Side-chain choices for a nanobody against a Parasutterella head decoration protein

Target, the head decoration protein (possibly one domain of it): MAMQEKYTTGVDNLFAANQMMPVVTDVITVPAGESAMKRGTLVASTGKAVTAAADVYGVLAEDVDATKASVATVVYLTGEFNEKAMAVGTPTTGTLSVSDCKTSARKIGIFIKSNQE

Starting nanobody: EVQLVESGGGLVQPGGSLRLSCAASGFPFEFYFMSWVRQAPGKGLEWIGRILNPEYIKYNPSLESLVTISRDNSKNTLYLQMNSLRAEDTATYYCARSSGRSTPGDYYGDYWGQGTTVTVSS

Folding the sequences together gives this model.
């Protein structure tokens, strides 16, 4: 099967290799003026990339460019995800990594897994 | 292994209707956006639309009035209903597992079927 020959991007790796739990979704609005975000970005309920671990609401299900106008989009509220395919926002002070969000995310059903193959 | 197999193509007269199917296997189908893409002879790829669930479907605006995308997660099957077909709808139709990225490659997807050919001719 030559199925991948038509793709222009790499294989999508957001879901963990053995993801089996139910995945719940929601529609949120990314406010106008936000920097472009990639699928797999952890977002707050405000639609912005998280800058604090406690603010995690969901995982962005598609790339979003709201730089010129607000965008309604889909987030995953639950699931098992590959840490290497995820991102966070940049806090004004200090640092934040995807790994810093693991504890807060698991409390709401978002499981961030390391070492996915 | 991820497999996507389109079916339902064939010869149809202008004004006719056709429903294409895409049988998916090898991945948790219900978690992924799925896309339809077509390629007319001698033309580039044209994105038709994508679906995550019945409440979240996006269409190419130029095709929205002609097509309906649906899926049945219990059967791991993606569907494309086409109505009022015209000669310019002659193409090979592909289903793809969409990555959800907004670059041109994203609405082509990371895994594709072999395609099913639709010919609209009187």
């Amino acid at each position: 099967m030559a199925m991948q020959e038509k793709y222009t991007t790499g294989v999508d790796n957001l879901f963990a290799a053995n993801q089996m739990m139910p995945v719940v979704t929601d529609v949120i609005t990314v406010p106008a003026g936000e920097s472009a975000m990639k699928r797999g970005t952890l977002v707050a309920s405000t639609g912005k990339a998280v800058t604090a671990a406690a603010d995690v609401y969901g995982v962005l299900a598609e790339d979003v460019d709201a730089t010129k106008a607000s965008v309604a989009t889909v987030v995953y509220l639950t699931g098992e995800f590959n840490e290497k395919a995820m991102a966070v926002g940049t806090p004004t002070t200090g640092t934040l990594s995807v790994s810093d969000c693991k504890t807060s995310a698991r409390k709401i059903g978002i499981f961030i897994k390391s070492n996915q193959e | 292994e991820v497999q996507l197999v389109e079916s339902g193509g064939g010869l149809v007269q202008p004004g006719g209707s056709l429903r294409l199917s895409c049988a998916a296997s090898g991945f948790p189908f219900e978690f992924y956006f799925m896309s339809w893409v077509r390629q007319a002879p001698g033309k580039g790829l044209e994105w038709i639309g994508r679906i995550l669930n019945p409440e979240y479907i996006k269409y190419n605006p130029s095709l929205e009035s002609l097509v309906t995308i649906s899926r049945d997660n219990s059967k791991n099957t993606l569907y494309l209903q086409m109505n009022s077909l015209r000669a310019e709808d002659t193409a090979t139709y592909y289903c793809a597992r969409s990555s959800g990225r907004s670059t041109p490659g994203d609405y082509y997807g990371d895994y594709w079927g072999q395609g099913t050919t639709v010919t609209v001719s009187s």

The site spans target strands and loops. The nanobody's CDR1 rests against target Phe15 and Val23, CDR2 meets target Glu62 and Val74, and CDR3 reaches target Val11, Asp12, Arg39 and Asp63. Numbering is sequential along each chain, and residues belong to the nanobody unless marked as the target's. All structures and effects on binding here are a computer model's judgments, not measurements. Each design edits the baseline, the best design so far.

Design 1. What does Asp106Tyr do in CDR3?

Prediction: Affinity is about the same. Asp106 only grazes target Thr9, and tyrosine finds no lasting partner. The nanobody shifts, losing the hydrogen bond from the Ser102 backbone to target Asp63. The start remains the baseline.

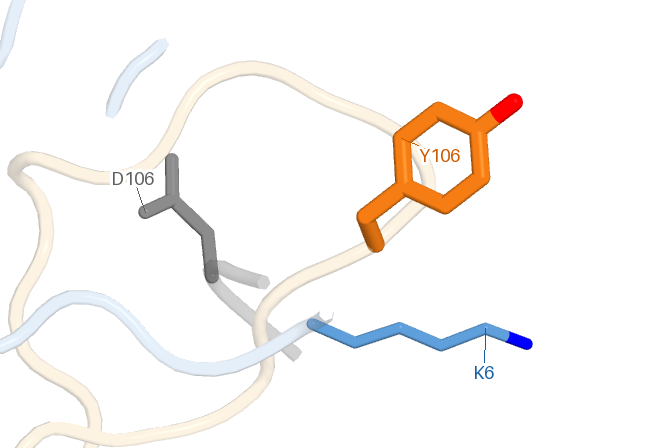
Asp106Tyr with the old binder laid onto the new pose, showing the old side chain in gray, the new in orange and target Lys6 in blue. Throughout, dashed lines are the polar contacts of just the one model drawn; the text follows the consensus of the predictions, so the two can differ.

Design 2. What follows from Phe31Met in CDR1 with Gly100Thr and Gly109Arg in CDR3?

Prediction: Affinity is much lower, and no reliable pose emerges. In the baseline, Phe31 lies against target Phe15, Gln19 and Val23, Gly100 shares a backbone hydrogen bond with target Asp63, and Gly109 has no regular partner. Replacing glycines may restrict the loop's shape, but no edit can be singled out.

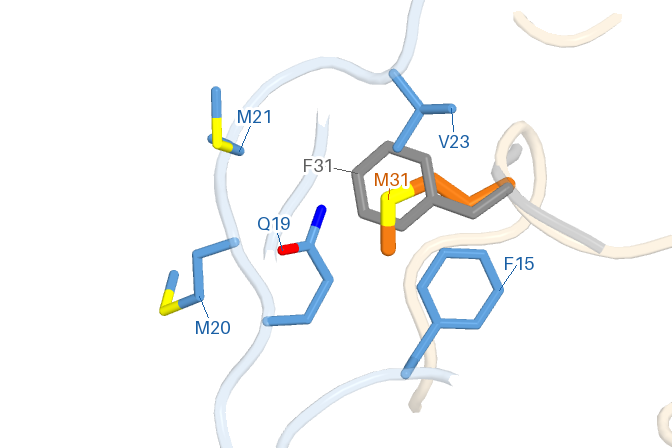
Phe31Met beside target Phe15, Gln19 and Val23.

Design 3. How does Arg97Val, at the base of CDR3, fare?

Prediction: Much lower affinity, with no dependable placement. Arg97 merely brushes target Val11 and Asp12, so its contacts do not explain the drop. It may instead support the loop's conformation.

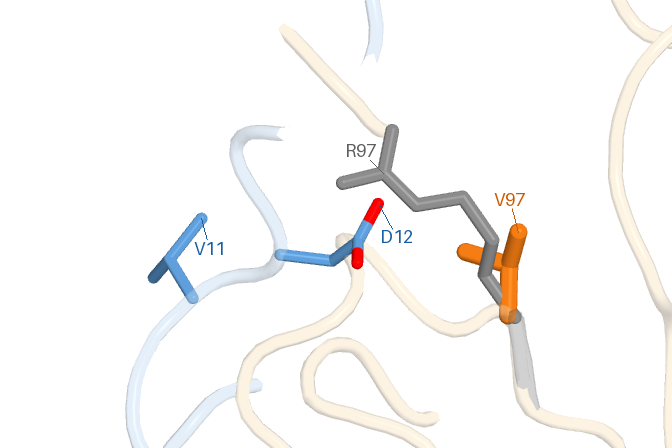
Arg97Val laid onto the earlier pose, near target Val11 and Asp12.

Design 4. What happens with Phe31Ile, Asn53Ile and Ser99Thr, one in each CDR?

Prediction: Affinity is higher, and this becomes the baseline. Ile31 gives up target Gln19 but keeps the packing against target Phe15 and Val23 and the backbone hydrogen bond to target Tyr76. Ile53 lightly touches target Thr25, as asparagine does, and also target Val27. Thr99 retains the backbone bond to target Arg39. The isoleucines may suit these largely nonpolar surfaces, though the gain belongs to the set.

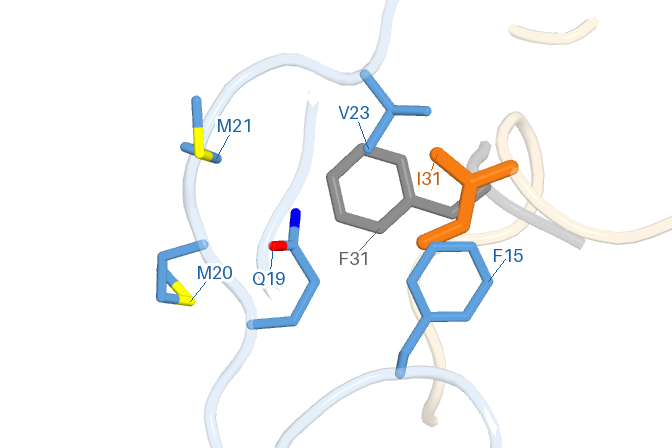
Phe31Ile beside target Phe15, Gln19 and Val23.

Design 5. What is the effect of Asp106Asn?

Prediction: Affinity is essentially unchanged, so the baseline stays. Faint contacts with target Thr8, Thr9 and Gly10 disappear, while the Gly109 backbone gains a hydrogen bond to target Thr8. The charge at 106 seems dispensable.

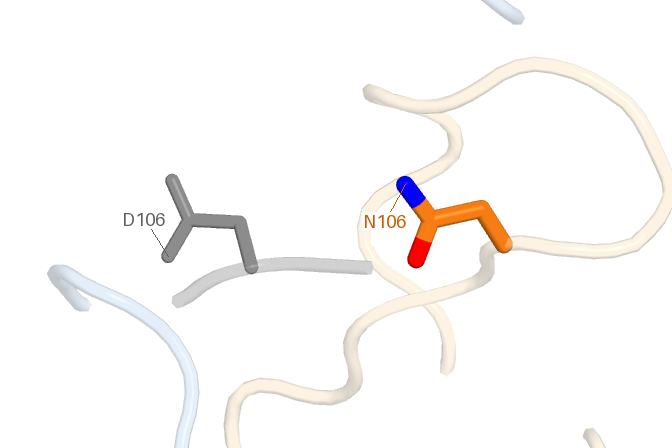
Asp106Asn with the old binder laid onto the new pose and no target residue near enough to draw.

Design 6. What about Arg50Asn in CDR2 with Thr99Asp and Asp110His in CDR3?

Prediction: Affinity is far lower. Asn50 loses arginine's salt bridge to target Glu62. His110 abandons aspartate's hold on target Val11 and the target Asp12 backbone, and Ser102 leaves target Asp63. Asp99 keeps its backbone bond but sits against target Asp12, acid beside acid. Any of these could contribute.

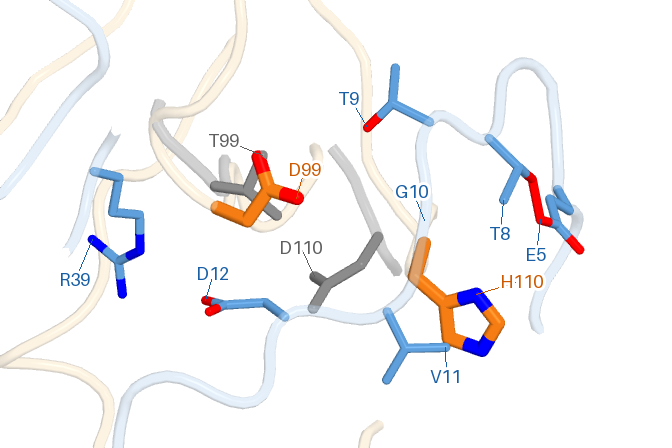
Asp110His and Thr99Asp among target Thr8, Val11, Asp12 and Arg39.

Design 7. How does Gly109Met compare with the baseline?

Prediction: It has lower affinity. Glycine scarcely reaches target Thr9, whereas methionine packs against target Tyr7 and pairs backbones with target Thr8. However, the pose moves and Ser102 stops packing against target Asp63, so the rearrangement may cost more than the new contacts repay.

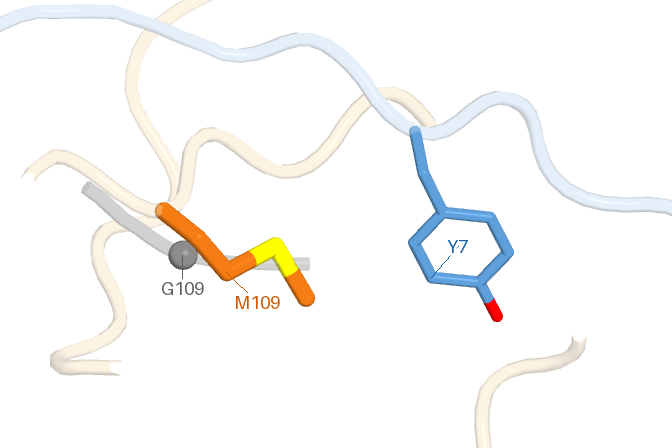
Gly109Met beside target Tyr7.

Design 8. What comes of Tyr32Ile in CDR1 with Arg101Phe and Ser102Gly in CDR3?

Prediction: Much lower affinity, and the complex cannot be modelled with confidence. In the baseline, Tyr32 leans on target Phe15, Arg101 lies against target Arg39, and Ser102 packs and hydrogen-bonds with target Asp63. Aromatic and polar contacts change together, so their shares are unknown.

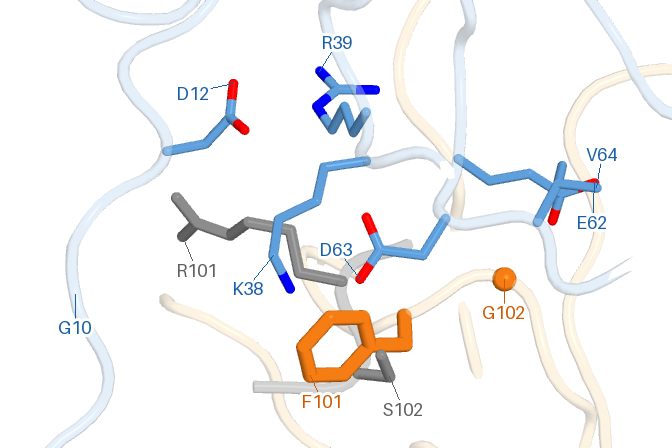
Arg101Phe and Ser102Gly laid onto the earlier pose, near target Lys38, Arg39 and Asp63.

Design 9. What do Ile31Phe, Asp106Asn and Asp110Ser do together?

Prediction: Affinity is far lower, with no trustworthy pose. Phe31 is tolerated in the starting design and Asp106Asn is neutral alone. Suspicion therefore falls on replacing Asp110, which packs against target Val11 and bonds to the target Asp12 backbone in this baseline, although that edit is not isolated.

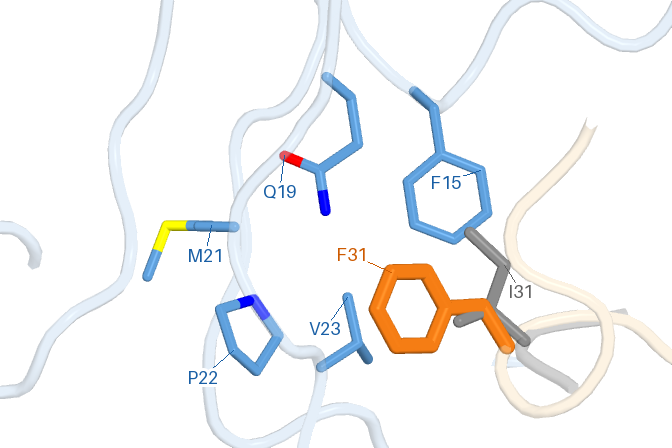
Ile31Phe beside target Phe15, Gln19 and Val23.

Design 10. What results from Ile31Tyr, Asp106Asn and Gly109Met?

Prediction: Affinity comes out lower. Tyr31 extends isoleucine's reach to target Gln19 and hydrogen-bonds to the target backbone at Met21 and Pro22. Asn106 engages target Lys6 and Thr8, and Met109 again meets target Tyr7. Yet the shifted pose loses the packing of Ser102 on target Asp63 and of Asp110 on target Val11. Gly109Met, unfavorable alone, may account for the result.

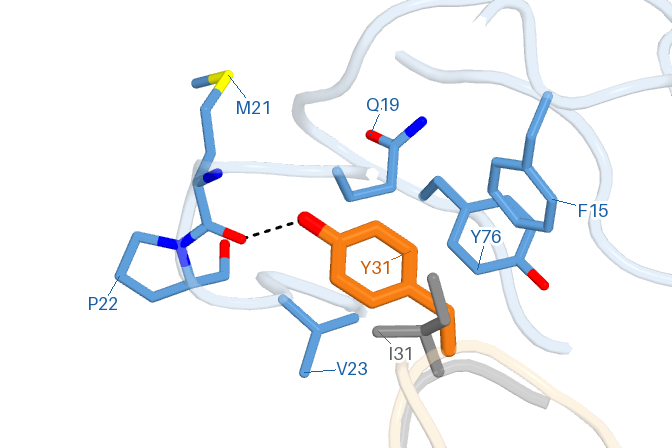
Ile31Tyr among target Phe15, Gln19, Met21, Pro22 and Val23.

Design 11. How do Arg50Leu, Gly100Met and Thr103Val fare?

Prediction: They give much lower affinity and an uncertain pose. Leucine cannot replace the salt bridge from Arg50 to target Glu62, and methionine may crowd the spot where Gly100 bonds to the target Asp63 backbone. Thr103 only skims target Lys38 and Asp63, making it a less obvious cause.

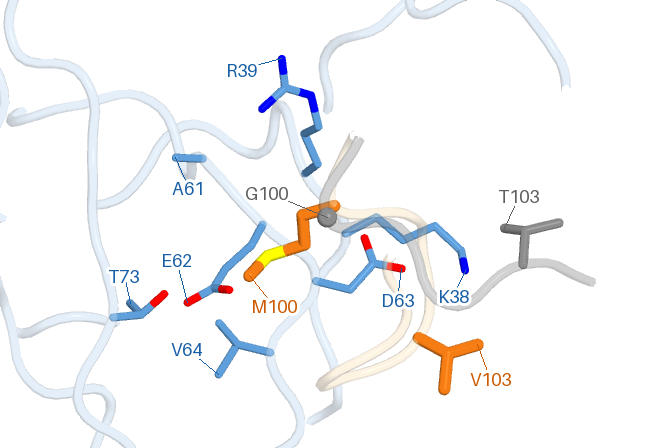
Gly100Met and Thr103Val laid onto the earlier pose, near target Lys38, Glu62 and Asp63.

Design 12. What happens when CDR2 takes Leu52His, Tyr56Phe and Lys58Tyr?

Prediction: Affinity is far lower. His52 largely loses leucine's packing against target Val74. Phe56 still lies along target Ala72 to Val74, but lacks the hydroxyl for hydrogen bonds to target Glu62 and Ala72. Tyr58 trades a salt bridge with target Glu62 for a bond to the target Ala72 backbone. Depriving that glutamate of partners is a plausible cause.

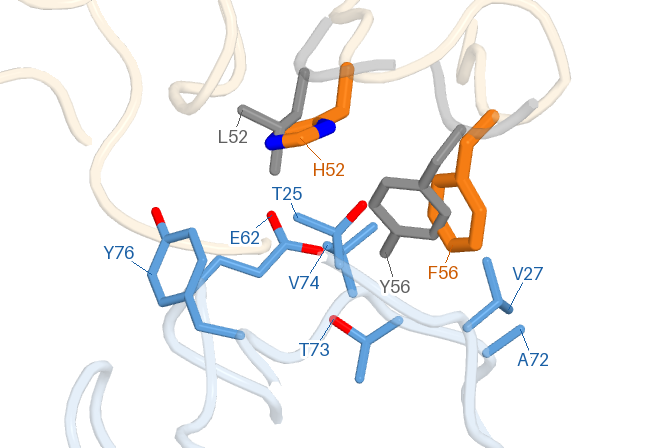
Tyr56Phe and Leu52His beside target Glu62, Ala72, Thr73 and Val74.

Design 13. What do Ser98Asp and Tyr108Phe do in CDR3?

Prediction: Affinity is higher, and both edits enter the baseline. Neither position contacts the target consistently before or after, so the contacts offer no explanation. An effect on the loop's own shape is possible.

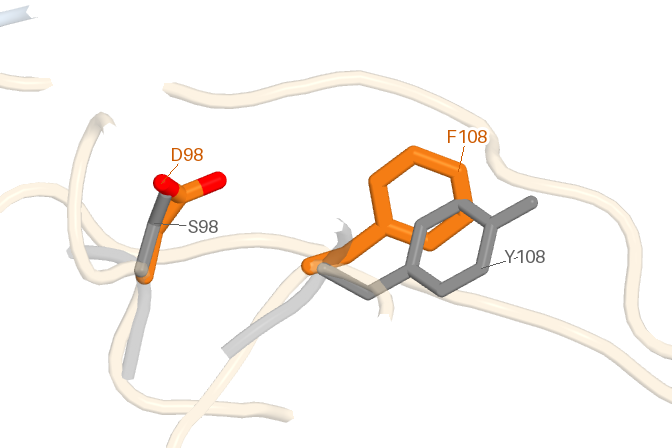
Tyr108Phe and Ser98Asp, with no target residue near enough to draw.

Design 14. What is the effect of Arg101Trp?

Prediction: Lower affinity. In this baseline, Arg101 hydrogen-bonds to the target Gly10 backbone and packs against target Arg39 and Asp63. Tryptophan exchanges these for packing on target Thr9, suggesting that a rigid ring cannot stand in for a long, flexible cation.

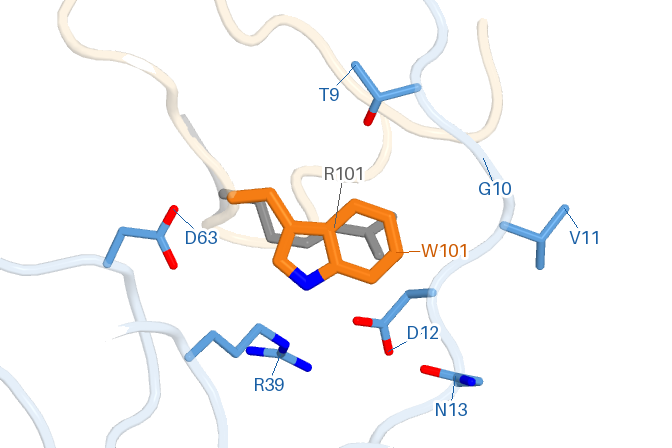
Arg101Trp among target Thr9, Gly10, Arg39 and Asp63.

Design 15. How does Arg101Asn compare with the baseline?

Prediction: Affinity is lower here too. Asparagine only brushes target Thr9 and Asp63. Polarity alone appears insufficient, and both replacements point to a need for arginine's reach, its charge or both.

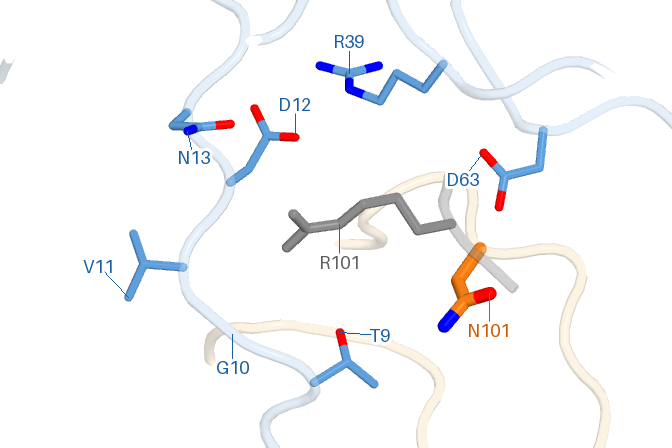
Arg101Asn among target Thr9, Gly10, Arg39 and Asp63.

Design 16. What does Asp106Tyr do on the present baseline?

Prediction: Affinity is higher, and the edit is carried forward. Aspartate's hydrogen bond to target Thr9 gives way to tyrosine packing against target Lys6, whose long aliphatic stem can suit a ring. The pose shifts: Ser35 and framework Val37 meet target Tyr7, and framework Trp47 pairs backbones with target Glu5. Asp110 and Tyr111 release target Val11, and Asp110 loses its bond to target Asp12. The same edit is neutral in design 1, so its benefit apparently depends on edits adopted since.

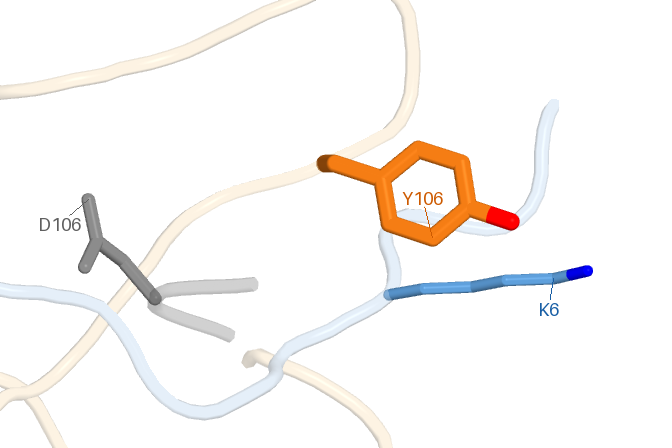
Asp106Tyr beside target Lys6, with the old binder laid onto the new pose.

Design 17. What follows from Ser102Tyr with Asp110Lys?

Prediction: The pair has lower affinity. Tyr102 keeps the backbone bond to target Asp63 and adds packing and a hydrogen bond at target Glu62. Lys110 removes a like-charge pairing with target Asp12 and bonds backbone to backbone with target Gly10. But the pose moves, and although Phe108 now packs on target Tyr7, the Ser35, Val37 and Trp47 contacts just gained are lost, which may outweigh the local gains.

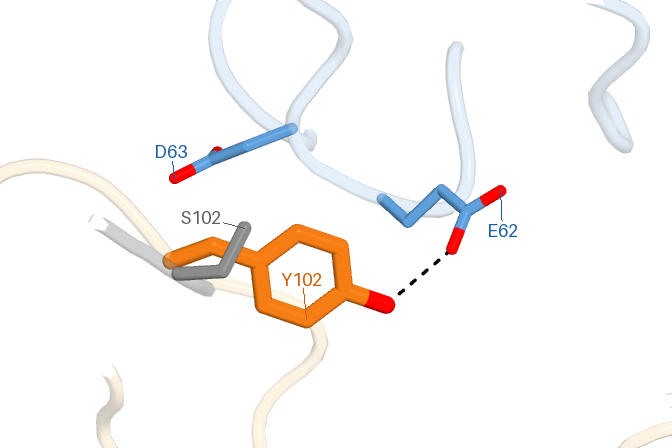
Ser102Tyr beside target Glu62 and Asp63.

Design 18. What about Ser102Arg, Gly105Asn and Tyr106Asp?

Prediction: Affinity is lower. Arg102 preserves the backbone bond to target Asp63, but positions 105 and 106 leave target Lys6 for the vicinity of target Thr9. The pose shifts, restoring Asp110's earlier contacts while Ser35, Val37 and Trp47 lose those gained in design 16. Undoing Tyr106 plausibly contributes.

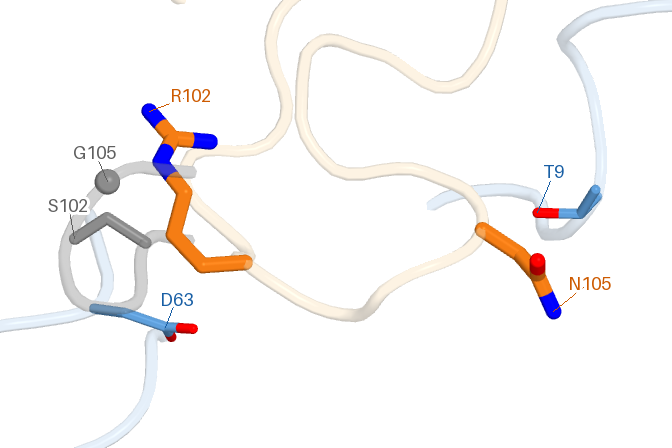
Gly105Asn and Ser102Arg near target Thr9 and Asp63, with the old binder laid onto the new pose.

Design 19. What does Lys58Leu do in CDR2?

Prediction: Affinity is much lower, and no credible pose remains. Lys58 forms a salt bridge with target Glu62, which nonpolar leucine cannot do. This lone edit, consistent with design 12, suggests that the positive charge matters greatly.

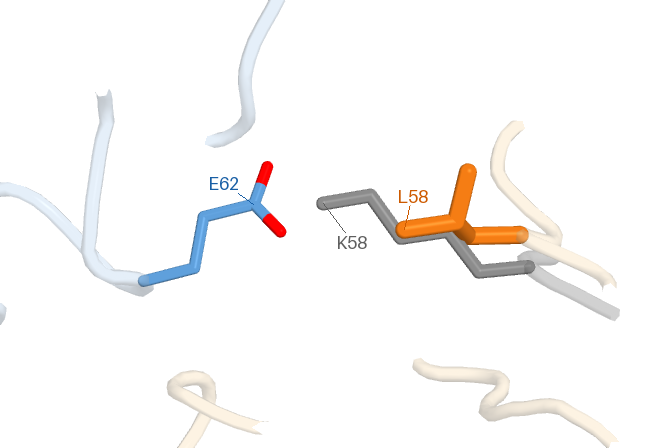
Lys58Leu beside target Glu62.

The best overall is design 16, with much higher predicted affinity than the start and a confidently modelled interface. It carries Phe31Ile, Asn53Ile, Ser98Asp, Ser99Thr, Asp106Tyr and Tyr108Phe.

Its sequence: EVQLVESGGGLVQPGGSLRLSCAASGFPFEIYFMSWVRQAPGKGLEWIGRILIPEYIKYNPSLESLVTISRDNSKNTLYLQMNSLRAEDTATYYCARDTGRSTPGYYFGDYWGQGTTVTVSS

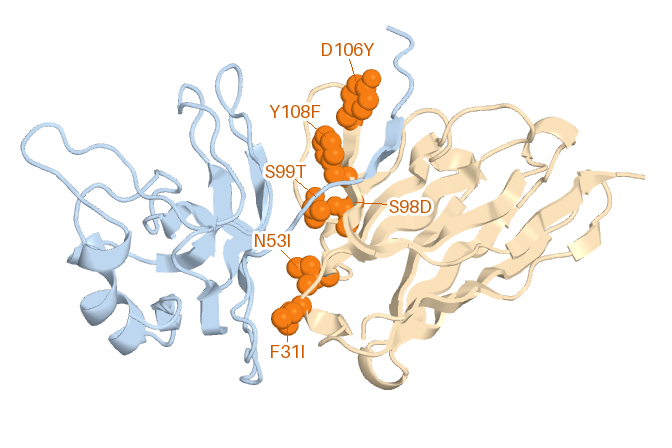
The whole final complex, with the target pale blue, the binder pale orange and side chains that differ from the start as orange spheres.

The predictions favor a binder that surrounds target Glu62 with positive charges at 50 and 58 and a tyrosine hydroxyl at 56, the evidence being most direct for Lys58. Nonpolar packing accompanies this, with Leu52 on target Val74 and Ile31 and Tyr32 on target Phe15. In CDR3 they favor arginine at 97 and at 101, the latter forming a salt bridge with target Asp63 in the final model, flanked by the backbone bonds of small Gly100 and Ser102.

With the other retained edits present, they also favor Tyr106 against target Lys6. In that pose, the backbones of Gly105, Tyr107 and Gly109 pair with the target stretch from Lys6 to Gly10, and target Tyr7 nestles among Ser35, Val37, Trp47, Asp98 and Trp112. The changes to avoid are stripping partners from target Glu62, replacing either CDR3 arginine, enlarging the loop's glycines, and adding local contacts at the expense of the wider interface.